User: My target is an N-acetyltransferase domain-containing protein. Where does this 70-residue minibinder sit on it?

Target: MEINIEILVANESHIPYVDIILNTIEAAAKVRGTGIAKRSPEYVKQKMIEGKAIIALCGDEFAGFCYIETWSNKAFVANSGLIVVDKFRGHGLAKKIKRRAFELSRQRFPEAKIFGLTSGLAVMKINSELGYVPVTFSELTDDEAFWKGCQSCVNYDILQRTGGTKCICTAMLYDPAKHPDDPFNKAKKDNEEAGETEESENK

Starting binder: GEEELEEMEEEMLSQATDQAIQIMKKQDEKDEAAGVPDTPESPRRSMRMFMMIAMPMMAEAFAKFRAAMQ

Advisor: Its two helices lie across target helices, strands and loops, a site mixing charged and hydrophobic side chains with exposed backbone. Every structure and binding verdict here comes from prediction, not measurement. Each mutant is compared with the parent sequence, the best design so far.

User: Evaluate p.Met58Ala: better binder, worse binder, or equivalent?

Advisor: A far worse binder, by prediction. Met58, in helix 2, rests against target Leu117 and Cys169. The mutant has no reliable pose, so alanine may leave too little hydrophobic contact in this particular parent sequence.

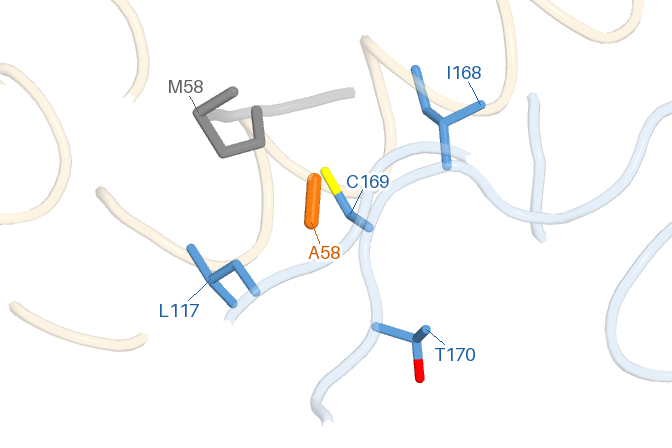
The p.Met58Ala mutation overlaid on the parent pose, with the old side chain gray, the new one orange, and target residues including Leu117 and Cys169 blue. Each close-up shows one of several predicted models, with close polar atoms joined by dashes; only those that persist from model to model count as bonds in the text.

User: Following p.Pro43Arg, how does the binder compare with the parent sequence?

Advisor: It is predicted to bind far better and becomes the parent sequence. Pro43 touches target Phe76, while arginine reaches Ala75 too. Its longer reach, or removing proline from helix 2, may outweigh hydrogen bonds lost by binder Ser14 and Gln15.

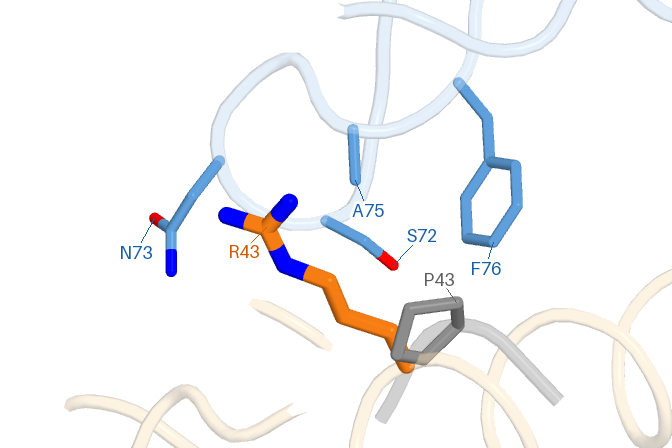
The p.Pro43Arg mutation beside target Ala75 and Phe76.

User: Rate p.Asp38Pro for binding.

Advisor: Harmful, the prediction suggests. This loop aspartate hydrogen-bonds to target Asn73. Proline, lacking a polar side chain, only grazes it, which plausibly explains the drop.

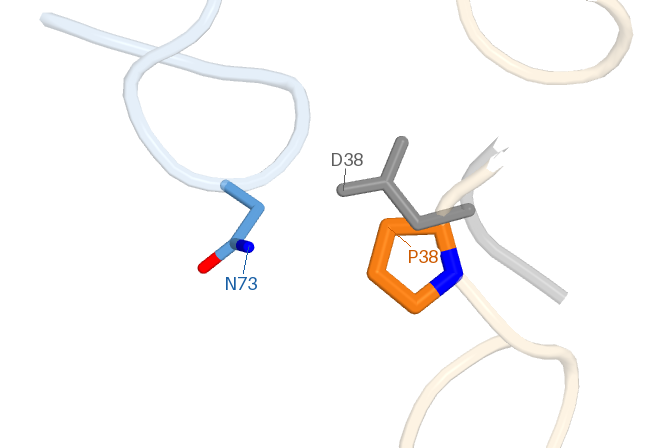
The p.Asp38Pro mutation beside target Asn73.

User: Is p.Glu10Tyr better, worse, or equivalent?

Advisor: Far worse, as modelled. Glu10, in helix 1, forms a salt bridge with target Lys98, hydrogen-bonds to Thr118 and touches Val123. The mutant cannot be placed confidently; perhaps the rigid ring fits poorly.

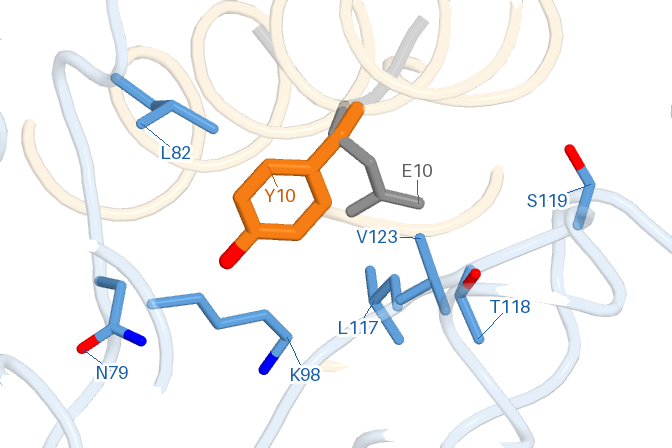
The p.Glu10Tyr mutation near target Lys98, Thr118 and Val123.

User: How does p.Glu3Ala + p.Leu13Trp compare?

Advisor: Predicted binding is far weaker. In helix 1, Ala3 gives up glutamate's contact with target Gly90 and hydrogen bond to the Gly92 backbone. Leu13 nestles against target Leu117, Thr118 and Ser119, whereas tryptophan only brushes Ser119, and the pose shifts. Crowding is plausible, but neither mutation is isolated.

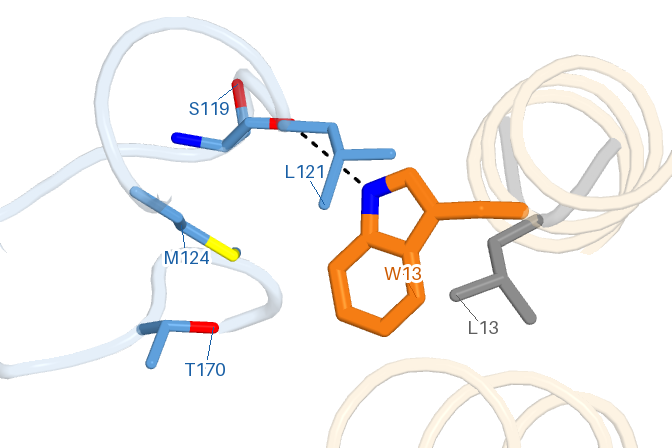
The p.Leu13Trp mutation near target Ser119, with the old binder overlaid on the new pose.

User: Rate p.Arg43Met + p.Met55Phe.

Advisor: Very harmful, by prediction. In helix 2, Arg43 lies against target Ala75 and Phe76, while Met55 skims target Leu117, Cys169 and Ala171. No dependable pose emerges, and the lost charge cannot be separated from the added ring.

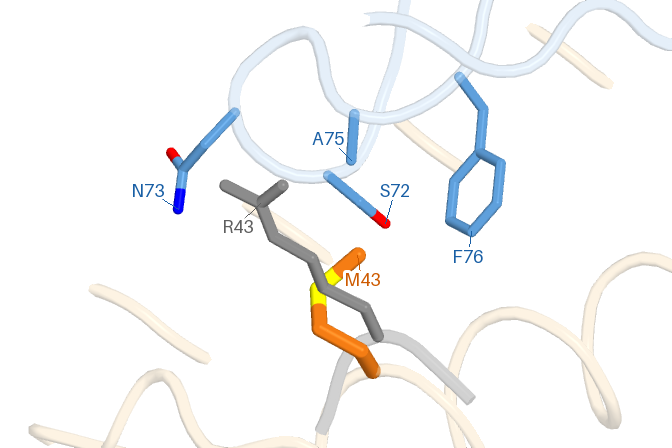
The p.Arg43Met mutation overlaid on the parent pose near target Ala75 and Phe76.

User: Evaluate p.Met8Glu + p.Met47Phe.

Advisor: A far worse binder, as computed. Met8, in helix 1, leans on target Arg32 and Arg89; Met47, in helix 2, meets target Phe76 and Phe115. Both replacements look chemically compatible, yet the pose is uncertain, and the contacts don't explain why.

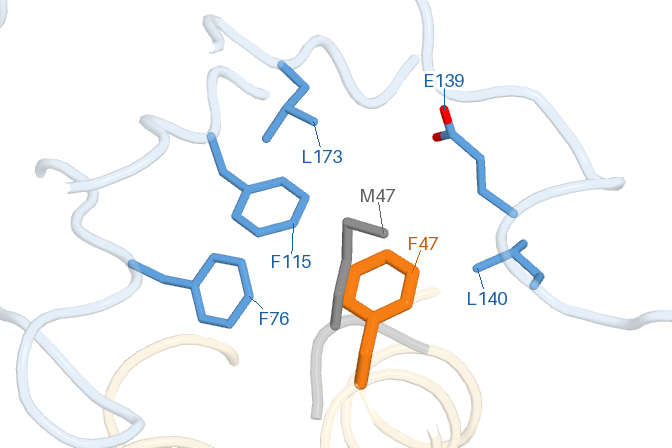
The p.Met47Phe mutation overlaid on the parent pose near target Phe76 and Phe115.

User: How does binding compare after p.Glu11Tyr?

Advisor: It is expected to be far worse. Glu11, in helix 1, forms salt bridges with target Arg32 and Arg89 and hydrogen-bonds to the Val84 backbone. Neutral, bulky tyrosine probably cannot replace that network, and the mutant lacks a convincing pose.

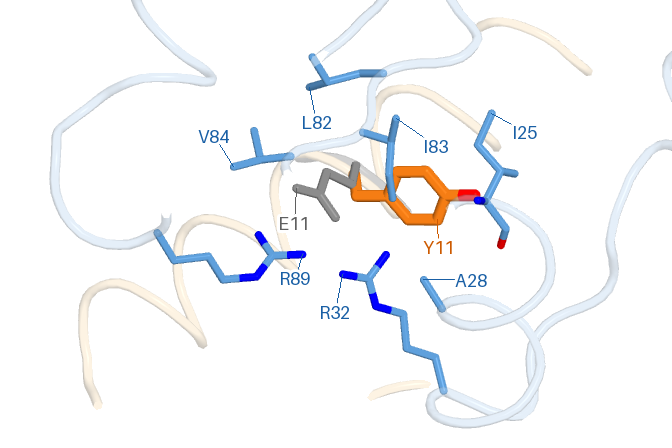
The p.Glu11Tyr mutation overlaid on the parent pose near target Arg32, Val84 and Arg89.

User: Rate p.Glu9Leu.

Advisor: Strongly harmful, the prediction says. Glu9, in helix 1, hydrogen-bonds to target Ser119, which leucine's side chain cannot do. With no trustworthy mutant pose, that explanation remains an inference.

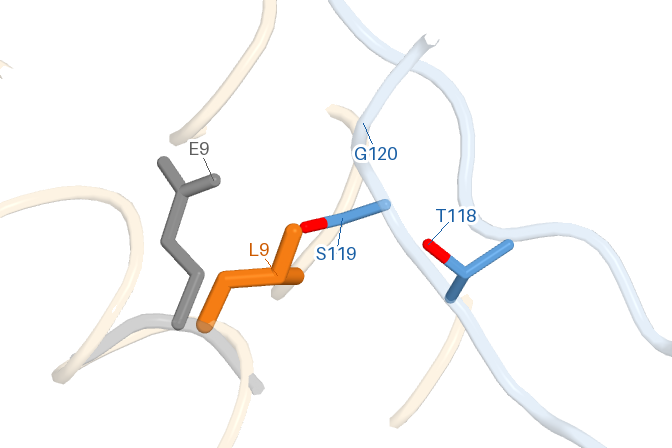
The p.Glu9Leu mutation overlaid on the parent pose near target Ser119.

User: Is p.Gln15Asp better, worse, or equivalent?

Advisor: Better by prediction, and it carries forward. Gln15, in helix 1, only grazes the target around Thr34 and Ile36. Aspartate settles against target Ile36 and Ala37, hydrogen-bonds to the Ala37 backbone and forms a salt bridge with Arg39. Its charge seems to suit this basic patch, although binder Glu7 loses its bridge to target Arg89.

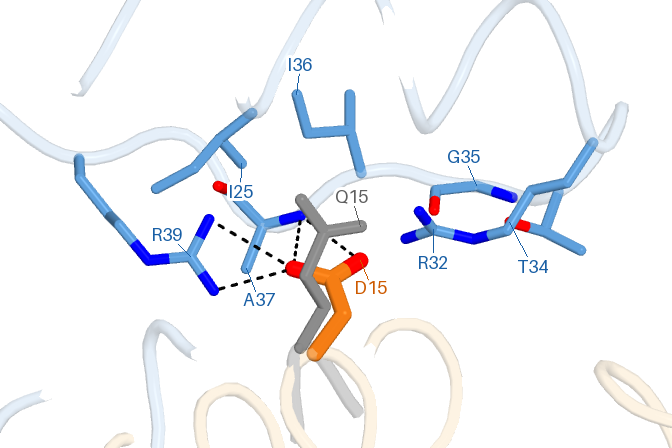
The p.Gln15Asp mutation beside target Ile36, Ala37 and Arg39.

User: How does p.Glu11Arg compare?

Advisor: It is modelled as binding far worse. Glu11 pairs with target Arg89 and bonds to the Val84 backbone. Reversing the charge probably brings repulsion, and no reliable pose results.

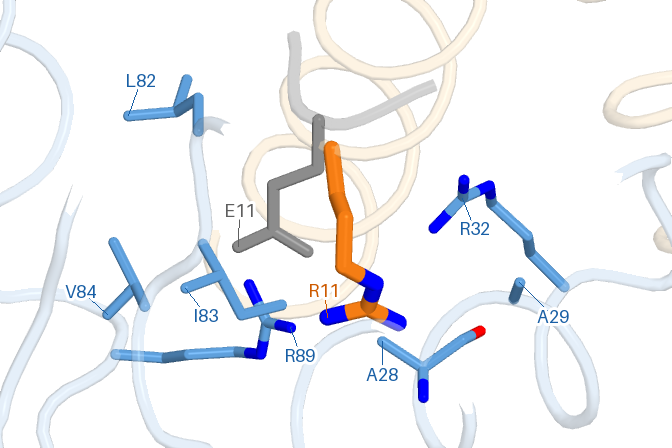
The p.Glu11Arg mutation overlaid on the parent pose near target Val84 and Arg89.

User: Rate p.Ala16Val + p.Met58Ala.

Advisor: Beneficial, as predicted, so both enter the parent sequence. Ala16, in helix 1, has no stable target contact, while valine lightly touches target Leu117. Ala58 only brushes target Leu117 and Cys169, but binder Met55 now presses on Leu117. Repacking may explain why alanine is tolerated here, though the parent sequence has also changed since p.Met58Ala appeared alone.

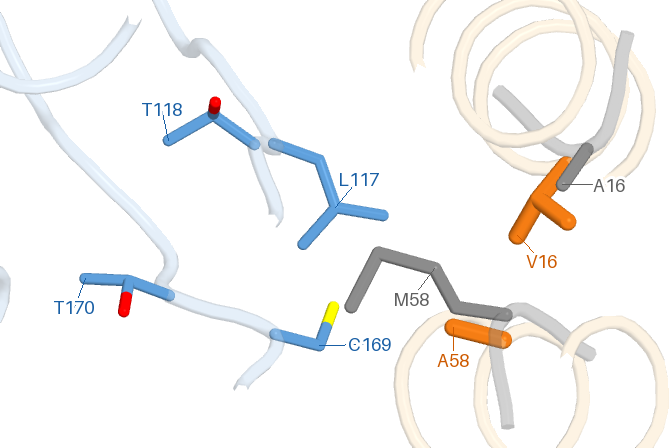
The p.Ala16Val + p.Met58Ala mutations near target Leu117 and Cys169.

User: Evaluate p.Asp18Trp.

Advisor: A far worse binder, computationally. Asp18, in helix 1, forms a salt bridge with target Arg39 and hydrogen-bonds to Tyr67 and Ser80. The mutant's placement is uncertain; a large neutral ring presumably disrupts this polar cluster.

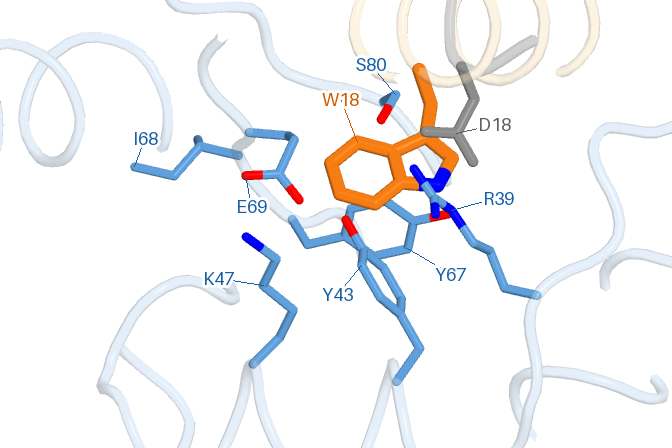
The p.Asp18Trp mutation overlaid on the parent pose near target Arg39, Tyr67 and Ser80.

User: Following p.Glu10Leu, how does the binder compare?

Advisor: It is predicted to bind comparably, so the parent sequence stays. Leucine trades the salt bridge to target Lys98 and hydrogen bonds to Thr118 and Ser119 for packing against Ala94, Lys98, Val123 and Ile126. Hydrophobic contact apparently compensates, suggesting that tyrosine's problem is shape more than lost charge.

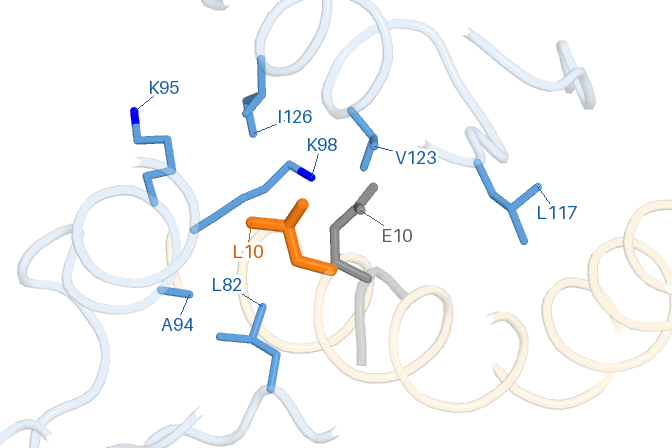
The p.Glu10Leu mutation among target Ala94, Lys98, Val123 and Ile126.

User: Rate p.Val16Tyr + p.Ser46Thr.

Advisor: Very harmful, as modelled. Tyr16 meets target Thr34 instead of Leu117, while Thr46, in helix 2, keeps serine's hydrogen bond to target Ser72. Binder Ser14 and Asp18 lose packing against target Ser80 and Tyr67, respectively. Tyrosine may nudge helix 1, but either mutation could contribute.

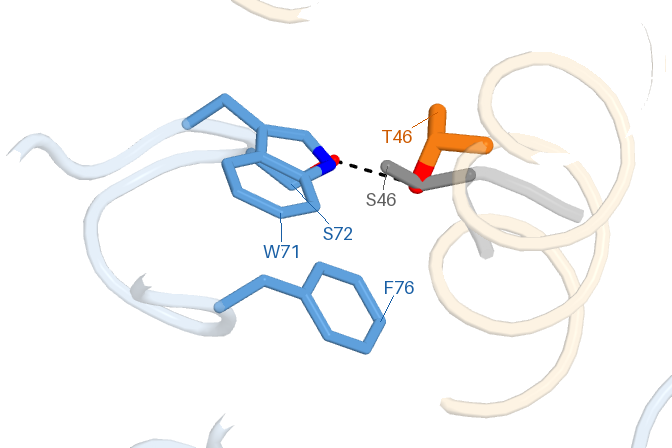
The p.Ser46Thr mutation beside target Trp71, Ser72 and Phe76.

User: Is p.Glu7Phe + p.Ser14Leu better, worse, or equivalent?

Advisor: Far worse, by prediction. Both original helix 1 residues hydrogen-bond to target backbone: Glu7 at Ala94, and Ser14 at Gly81 and Leu82. Larger, nonpolar replacements may break those bonds and crowd the site, but there is no clear pose, and their effects cannot be separated.

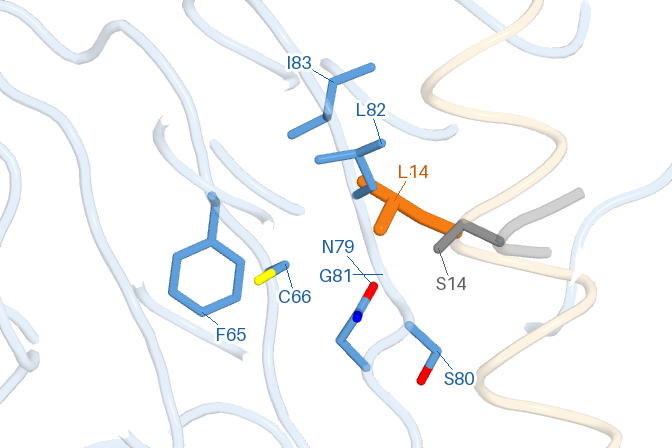
The p.Ser14Leu mutation overlaid on the parent pose near target Ser80, Gly81 and Leu82.

User: How does p.Gln19Phe + p.Met47Phe compare?

Advisor: Expected binding is about the same, and neither is kept. Position 19, in helix 1, moves from target Ala37 to Ile36. Phe47 retains target Phe76 and adds Phe115, Val135, Leu140 and Leu173. Losses elsewhere, including binder Ser46's hydrogen bond to target Ser72, may offset that packing. Phe47 is therefore tolerable in this setting.

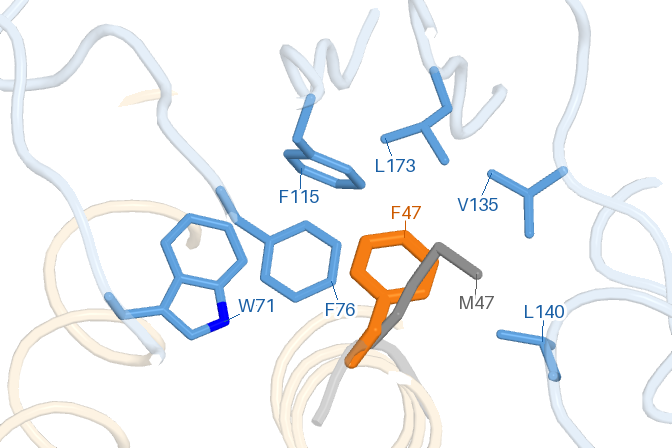
The p.Met47Phe mutation among target Phe76, Phe115, Val135, Leu140 and Leu173.

User: Which design is best overall?

Advisor: The one carrying p.Gln15Asp + p.Ala16Val + p.Pro43Arg + p.Met58Ala, predicted to bind far better than the start, with a confidently modelled interface.

Final binder: GEEELEEMEEEMLSDVTDQAIQIMKKQDEKDEAAGVPDTPESRRRSMRMFMMIAMPMAAEAFAKFRAAMQ

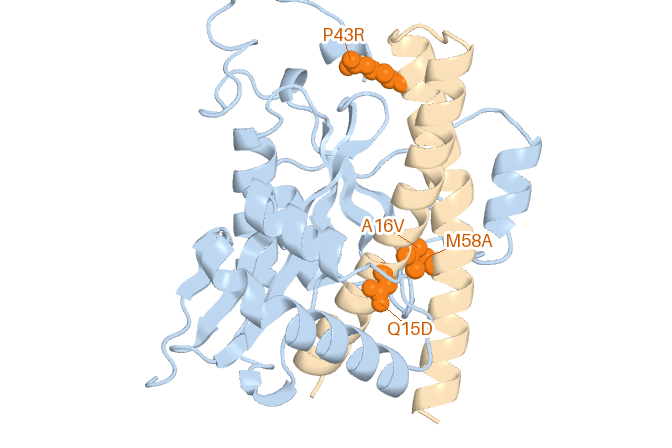
The final complex, with the target pale blue, the binder pale orange and side chains differing from the start as orange spheres.

User: What does this target want from a binder?

Advisor: On helix 1, the predictions favor acidic side chains at 11, 15 and 18, which in the final model face target Arg89, Arg32 and Arg39, respectively. They also favor hydrogen bonding from Glu9 and the loop's Asp38, while position 10 accepts glutamate or leucine. Paired mutations more tentatively support keeping Leu13, a small polar Ser14 and a compact Val16.

On helix 2, they favor Arg43 beside target Ala75 and Phe76, and a hydrophobic face at 47, 50, 51 and 55 covering target Phe76, Phe115, Leu117 and Leu140. They disfavor tyrosine at 10 or 11, positive charge at 11, tryptophan at 18, leucine at 9 and proline at 38. Shortening Met58 is supported only alongside the other retained mutations.